User: A phenylalanine, the first of an adjacent pair at the start of a helix, stands out in this site on a periplasmic heavy metal sensor from the Bacteroidota/Chlorobiota group.

The target is: MNTKIFLVSILLTVTTLLSAQDKISLTEVEKVREYLSLNDSQYNSIKKYVTEIESILDEDKRIIEDLKKRVMNDDEPGFFEKIKAKRGRDDRVSKIKDLKKKIERQLNDEQKEKYKNIIKPDLQGLSKEEIFGPEK

The starting minibinder is: SESPEDALELIINMEGIDPEGEDVLNDDDDVREFLSALANGDENHLFRQLLRRIAQLEAKKNRTPADERLLRKLRAIYGADDTEEAARAFRQ

Folding the sequences together gives this model.
């Protein structure tokens, strides 16, 4: 029975190594292509949508870093600047959500099941402590 | 009464504005007073009030016609670039 214990140990070891592998991110388009077995039309569409998502993520990061610097430098945005910033962030969240829907619509049912295992980028809500760090 | 750091958190916090809380901005008189108060500089408090009231009305399952009119006016303020634009949009 040592052989069965050894095979179970190998299987558990392999499973652990697979779990330790990072899940595929949607932005890793070449890995997504292989994992979902995308055809050329699906790949080209999804690559385009991912590029748009990455552009929005980069824009959001720059805007938040600028707002953070202004607050820390006692140059607080005015009321309507705050509203414009909030509108802009809500729009970016909505655009990413729509782009993720466009990606999902390229997929057949089997691909959609595997898609659940792919990490999708998202704009996260952040607490004051997450933005500025712990106080005192 | 709201700090600049709290206001930035509200900008970043997308669906996290809790609609529970005090019931403010309930009618046109409240909205007129709100617009007048912007000139007095308590902008972070007013920013939170606007965001919360819009969230409350949007979450309401069975809005009355009065609720719909109020929500439209608050959204017009939310869409404005300055106080004069907000005031004009409120009057429409």
């Amino acid at each position: 029975m040592n052989t069965k214990i050894f095979l179970v140990s190998i299987l558990l070891t392999v499973t652990t190594l697979l779990s330790a592998q990072d899940k595929i991110s949607l932005t890793e388009v070449e890995k997504v292509r292989e994992y979902l077995s995308l055809n050329d039309s699906q790949y080209n569409s999804i690559k385009k949508y991912v590029t748009e998502i990455e552009s929005i993520l980069d824009e959001d990061k720059r805007i938040i870093e600028d707002l953070k610097k202004r607050v820390m430098n006692d140059d607080e945005p005015g009321f309507f600047e705050k509203i414009k910033a909030k509108r802009g962030r809500d729009d970016r969240v909505s655009k990413i959500k729509d782009l993720k829907k466009k990606i999902e619509r390229q997929l057949n049912d089997e691909q959609k099941e595997k898609y659940k295992n792919i990490i999708k980028p998202d704009l996260q809500g952040l607490s004051k402590e997450e933005i500025f760090g712990p106080e005192k | 009464s709201e700090s600049p750091e709290d206001a930035l958190e509200l900008i970043i916090n997308m669906e996290g504005i809790d609609p529970e809380g005090e019931d403010v901005l309930n009618d046109d008189d409240d909205v007129r007073e709100f617009l007048s108060a912007l000139a007095n500089g308590d902008e972070n408090h007013l920013f939170r009030q606007l965001l919360r009231r819009i969230a409350q009305l949007e979450a309401k399952k069975n809005r009355t016609p009065a609720d719909e009119r109020l929500l439209r006016k608050l959204r017009a303020i939310y869409g404005a670039d300055d106080t004069e634009e907000a005031a004009r949009a409120f009057r429409q």

How do they meet?

Advisor: That residue, target Phe79, lies against binder Phe34, Leu38, Leu46 and Phe47. The binder's first helix runs past target Lys128 and Phe132, while binder residues 78 to 81 meet target Arg87. All structures and outcomes here are computed, with no experiment to confirm them. Each mutant is compared with the reference, the best binder so far.

User: What do p.Ile11Leu and p.Tyr78Trp do together?

Advisor: This mutant scores far below the starting design and cannot be placed reliably on the target. Binder Ile11 rests against target Lys82, Ala85 and Lys86, while binder Tyr78 lies along target Ile83, Lys86 and Arg87 and hydrogen-bonds to Asp90. Tryptophan is bulkier and lacks the hydroxyl, but either substitution could be responsible.

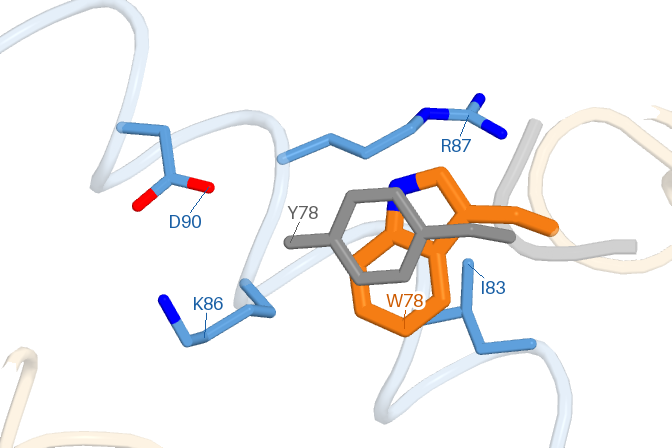
The p.Tyr78Trp substitution near target Ile83, Lys86, Arg87 and Asp90, with the old side chain gray, the new one orange and target residues blue. In every panel, a dashed line is a polar contact in that particular model; the discussion ignores those that don't recur across predictions.

User: And p.Phe47Met with p.Thr83Asn?

Advisor: The pair scores below the reference. Binder Met47 keeps the phenylalanine's contacts with target Phe79, Lys82 and Ile83 and adds Lys86, while binder Asn83 sits more closely against target Phe80. A flexible chain may fill the space less well than a ring, though binder residues 9, 13 and 14 also lose contacts.

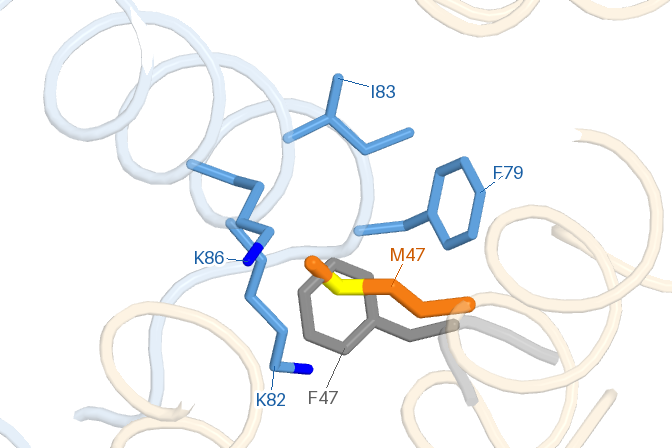
The p.Phe47Met substitution with target Phe79, Lys82, Ile83 and Lys86.

User: What about p.Met14Pro, in the loop after the first helix?

Advisor: It scores above the reference and replaces it. Methionine reaches target Val93, Leu123 and Gln124, whereas proline only grazes target Lys86. Binder Asn13 gains contact with target Gly125 and binder Leu51 with Lys86, but two backbone hydrogen bonds disappear. The benefit may come from proline stiffening the loop.

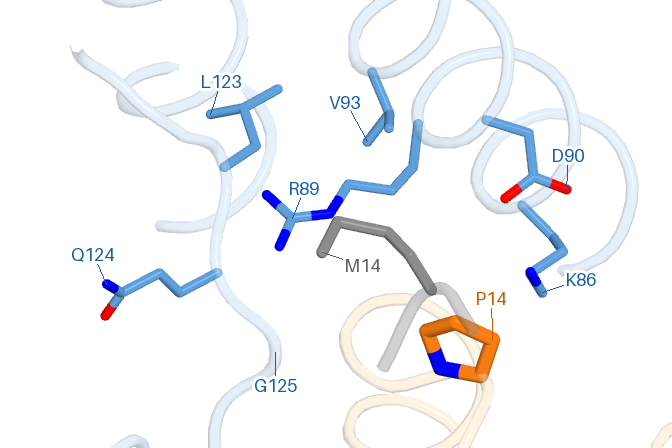
The p.Met14Pro substitution with target Lys86, Val93, Leu123 and Gln124.

User: How does p.Asp82Leu fare?

Advisor: It scores level with the reference and is not kept. Leucine settles against target Phe80, which the aspartate only brushes. That hydrophobic gain may be offset by a net loss of hydrogen bonding to target Arg87.

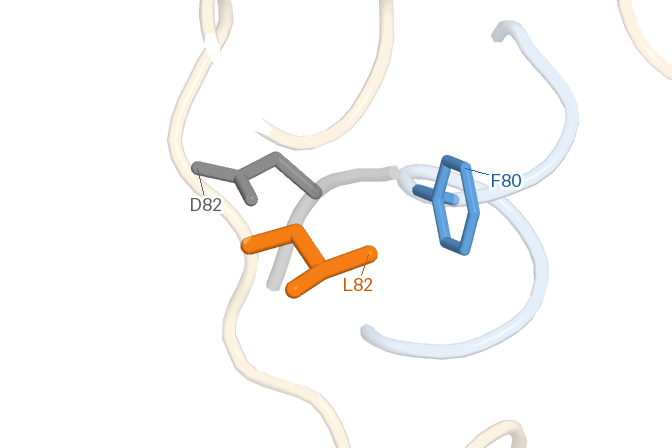
The p.Asp82Leu substitution beside target Phe80.

User: What happens with p.Leu38Met and p.Phe47Asn?

Advisor: The mutant scores far below the reference, and its position on the target is uncertain. Both original side chains touch target Phe79, with binder Leu38 also covering target Phe80. Small, polar asparagine seems poorly suited to this oily patch, although its effect is not isolated.

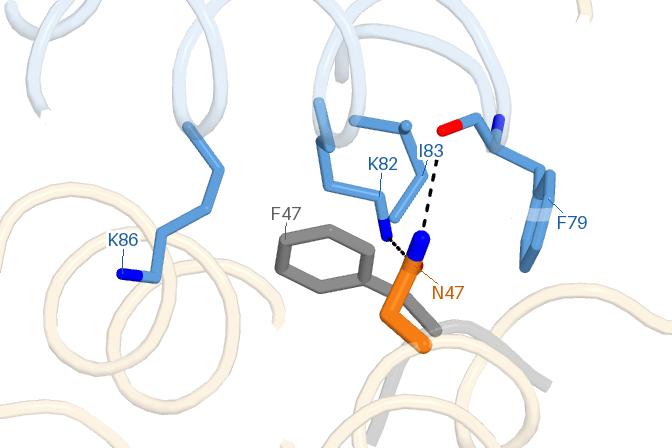
The p.Phe47Asn substitution with target Phe79, Lys82, Ile83 and Lys86.

User: And p.Asn13Gln with p.Glu43Tyr?

Advisor: Together they score above the reference, and both carry forward. Binder residue 13 trades contact with target Gly125 and Leu126 for a backbone hydrogen bond to Lys86, which binder Leu10 now also bonds. Binder Tyr43 loses the glutamate's hydrogen bond to the backbone of target Phe79 but still lies against that residue, plausibly a good partner for an aromatic ring.

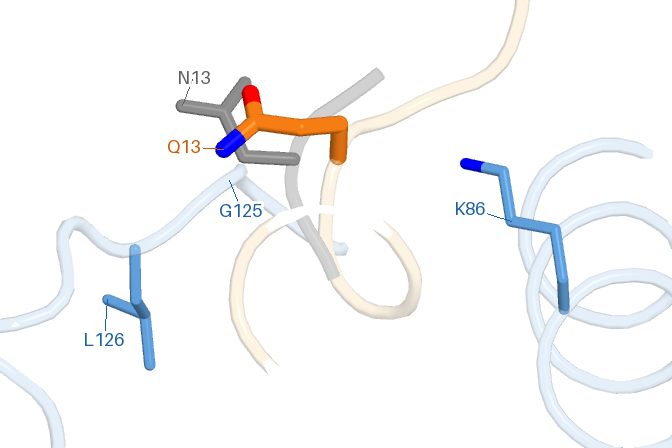
The p.Asn13Gln substitution with target Lys86, Gly125 and Leu126.

User: What comes of p.Ile12Val, p.Tyr78Arg and p.Thr83Ser?

Advisor: They score far below the reference, with no dependable placement. Valine shortens the side chain that fits among target Ile64, Gly125, Leu126 and Ile131. Arginine brings positive charge toward target Lys86 and Arg87, and serine alters a marginal contact with target Phe80. The first two look costlier, but the effects cannot be separated.

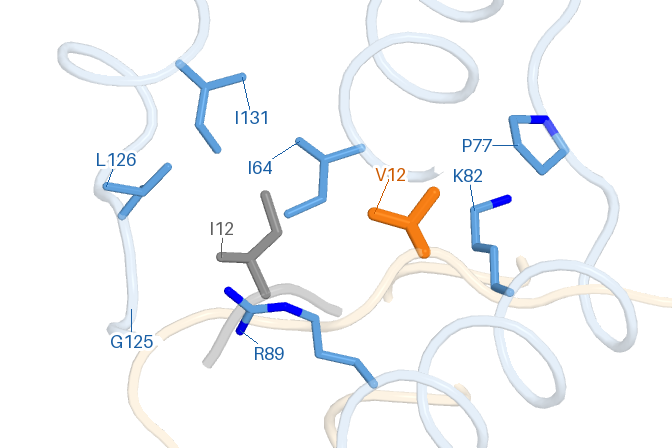
The p.Ile12Val substitution, laid onto the earlier design's pose, with target Ile64, Gly125, Leu126 and Ile131.

User: What does p.Glu9Lys do alone?

Advisor: It scores far below the reference. Binder Glu9 lies against target Ser127 and Lys128 and hydrogen-bonds to the latter's backbone, while lysine merely skims target Leu126. Lysine's side chain cannot accept that bond, and its charge probably repels target Lys128.

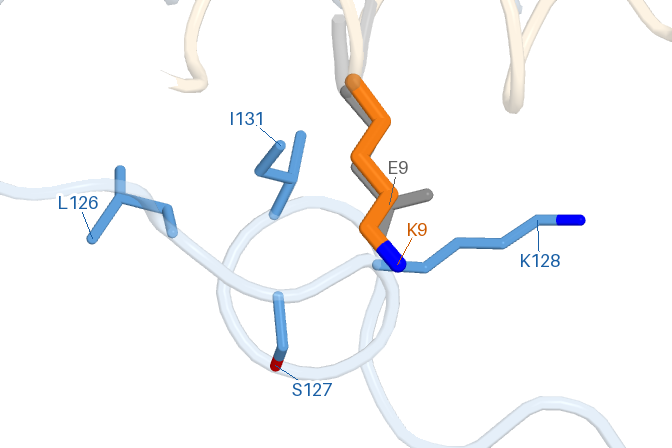
The p.Glu9Lys substitution with target Leu126, Ser127 and Lys128.

User: How about p.Glu5Asn, p.Asp6Asn and p.Ile11Leu?

Advisor: Far below the reference is where this mutant scores. Binder Asn5 keeps target Phe132 but loses Val71 and Lys128, and binder Asn6 gives up the salt bridge to target Lys128. Binder Leu11 shifts from target Lys82 toward Lys86, and binder Glu9 loses its hydrogen bond. Removing acidic partners from that Lys128 is a likely cost, though leucine may contribute.

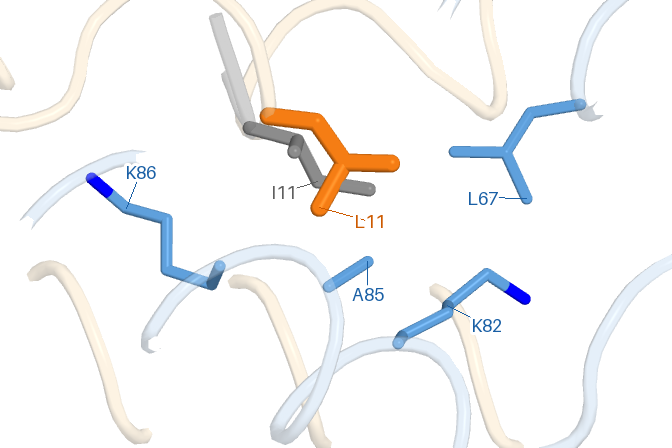
The p.Ile11Leu substitution with target Lys82, Ala85 and Lys86.

User: And p.Leu10His with p.Ile11Met?

Advisor: These score far below the reference. Binder residue 10 loses its backbone hydrogen bond to target Lys86, while binder Met11 still touches target Lys82 and Ala85. The contacts hardly explain so large a drop, but every mutant so far that replaces binder Ile11 fares poorly, so its branched shape may matter.

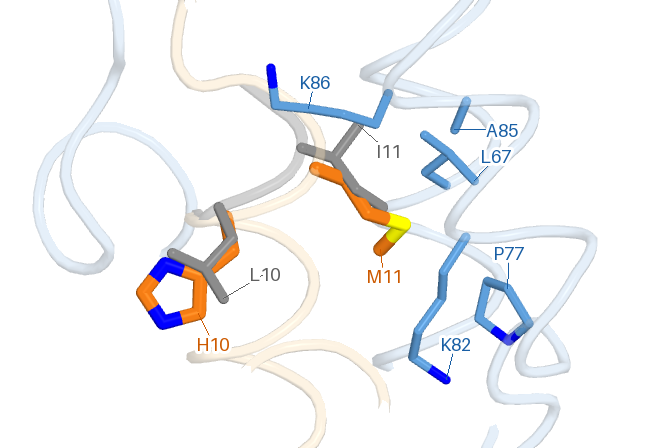
The p.Ile11Met and p.Leu10His substitutions with target Lys82, Ala85 and Lys86.

User: What is the effect of p.Leu8Met?

Advisor: It scores about even with the reference, so leucine stays. Methionine retains target Leu67, Lys68 and Phe132 and extends to Ile64 and Ile131. This hydrophobic patch appears to accept either side chain without rewarding the extra reach.

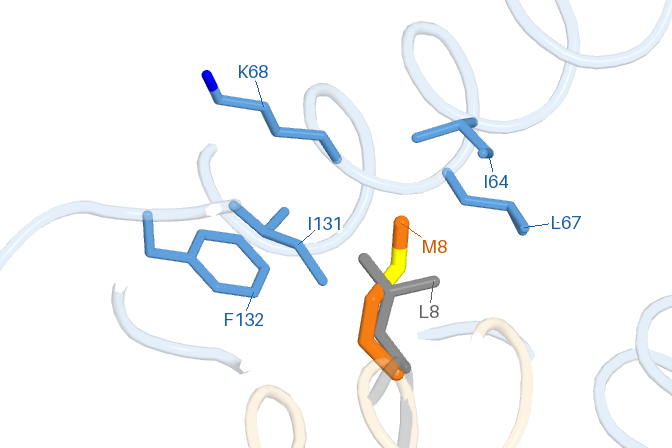
The p.Leu8Met substitution with target Ile64, Leu67, Lys68, Ile131 and Phe132.

User: What about p.Tyr43Glu, restoring the original residue?

Advisor: The reversion scores below the reference. Glutamate regains its hydrogen bond to the backbone of target Phe79 and still touches that residue. In this background, the aromatic contact seems worth more than the bond.

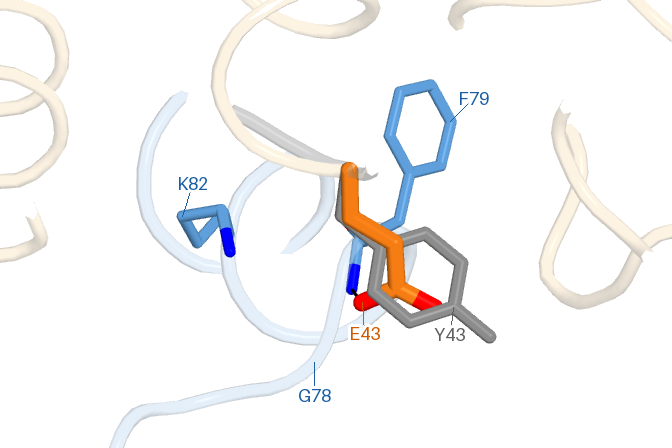
The p.Tyr43Glu substitution with target Gly78, Phe79 and Lys82.

User: How do p.Glu9Asn, p.Ile17Val and p.Leu38Met fare?

Advisor: The combination scores far below the reference. Binder Asn9 loses the hydrogen bond to target Lys128 and only brushes its surroundings. Binder Met38 keeps target Phe79 and Phe80, and binder residue 17 has no lasting contact either way. As with p.Glu9Lys, losing the glutamate is the likeliest cause.

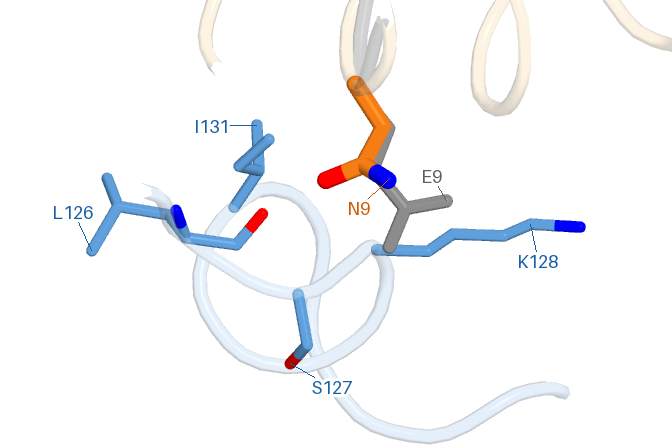
The p.Glu9Asn substitution with target Leu126, Ser127, Lys128 and Ile131.

User: And p.Ala80Met with p.Asp81Met?

Advisor: This mutant scores far below the reference and has no trustworthy placement. Binder Ala80 hydrogen-bonds through its backbone to target Arg87, and binder Asp81 forms a salt bridge with the same arginine. The methionines remove that charge pairing and may crowd the loop.

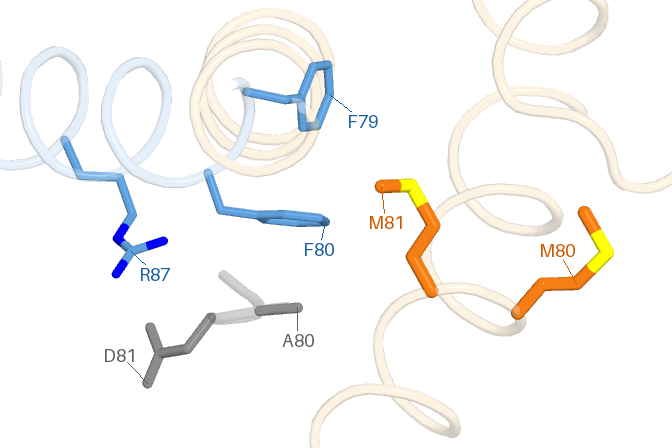
The p.Asp81Met and p.Ala80Met substitutions, laid onto the earlier design's pose, with target Phe79, Phe80 and Arg87.

User: What do p.Glu15Gly, p.Gly16Pro and p.Tyr43Glu give?

Advisor: They score above the reference, and all are kept. Binder Glu15 only grazes target Asp90 and Ser94, whereas glycine makes backbone hydrogen bonds to target Lys86 and Asp90, and binder Leu10 loses its bond to that lysine. Binder residue 16 has no stable contact before or after, and binder Glu43 again bonds to target Phe79. Since p.Tyr43Glu alone scores lower, the loop substitutions probably supply the gain, perhaps by reshaping the backbone and removing an acid near target Asp90.

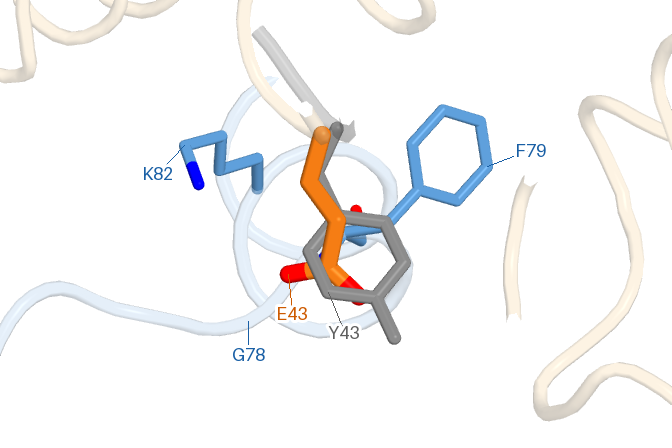
The p.Tyr43Glu substitution in this mutant, with target Gly78, Phe79 and Lys82.

User: What does p.Phe47Ser do?

Advisor: It scores far below the reference. Serine still touches target Phe79 and Lys82 but no longer reaches Ile83, and new contacts elsewhere, including binder Leu51 with that isoleucine, do not compensate. With the methionine and asparagine mutants, this suggests the position needs a large hydrophobic ring.

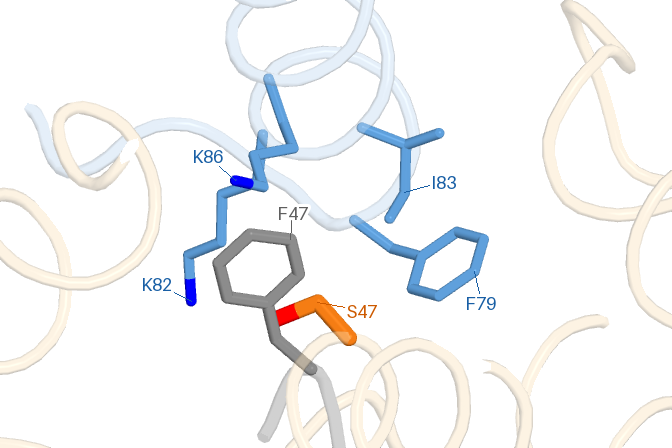
The p.Phe47Ser substitution with target Phe79, Lys82 and Ile83.

User: Which design is best overall, and what does this target want?

Advisor: The best carries p.Asn13Gln, p.Met14Pro, p.Glu15Gly and p.Gly16Pro, with Glu43 as at the start. It scores far above the starting design, with a confidently predicted interface.

Its sequence is: SESPEDALELIIQPGPIDPEGEDVLNDDDDVREFLSALANGDENHLFRQLLRRIAQLEAKKNRTPADERLLRKLRAIYGADDTEEAARAFRQ

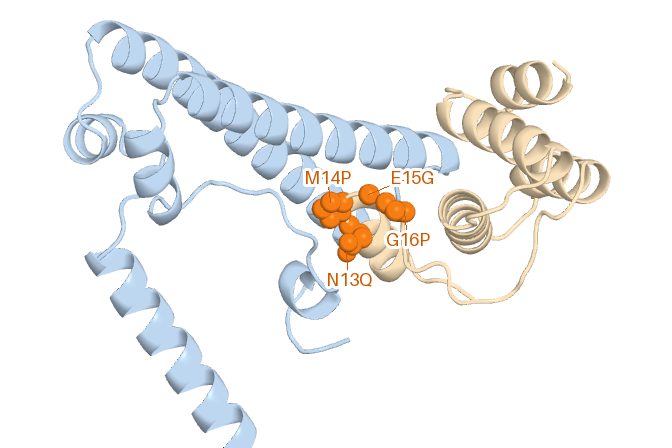
The whole final complex, with the target pale blue, the binder pale orange and side chains that differ from the start as orange spheres.

The predictions favor hydrophobic cover for target Phe79 and Ile83, above all from binder Phe47, with Leu38 alongside. Glutamate serves at binder position 43, though tyrosine does better in the direct comparison. They also favor acids facing the target's basic residues: binder Glu9, and probably Glu5 and Asp6, at target Lys128, and probably binder Asp81 at target Arg87.

Binder position 8 takes leucine or methionine, while Ile11, Ile12 and Tyr78 seem best retained, on evidence from combined substitutions only. In the loop at binder positions 13 to 16, the predictions favor Gln-Pro-Gly-Pro, whose backbone bonds to target Lys86 and Asp90. They argue against positive charge at binder position 9, small polar side chains at 47, and trading away those acids.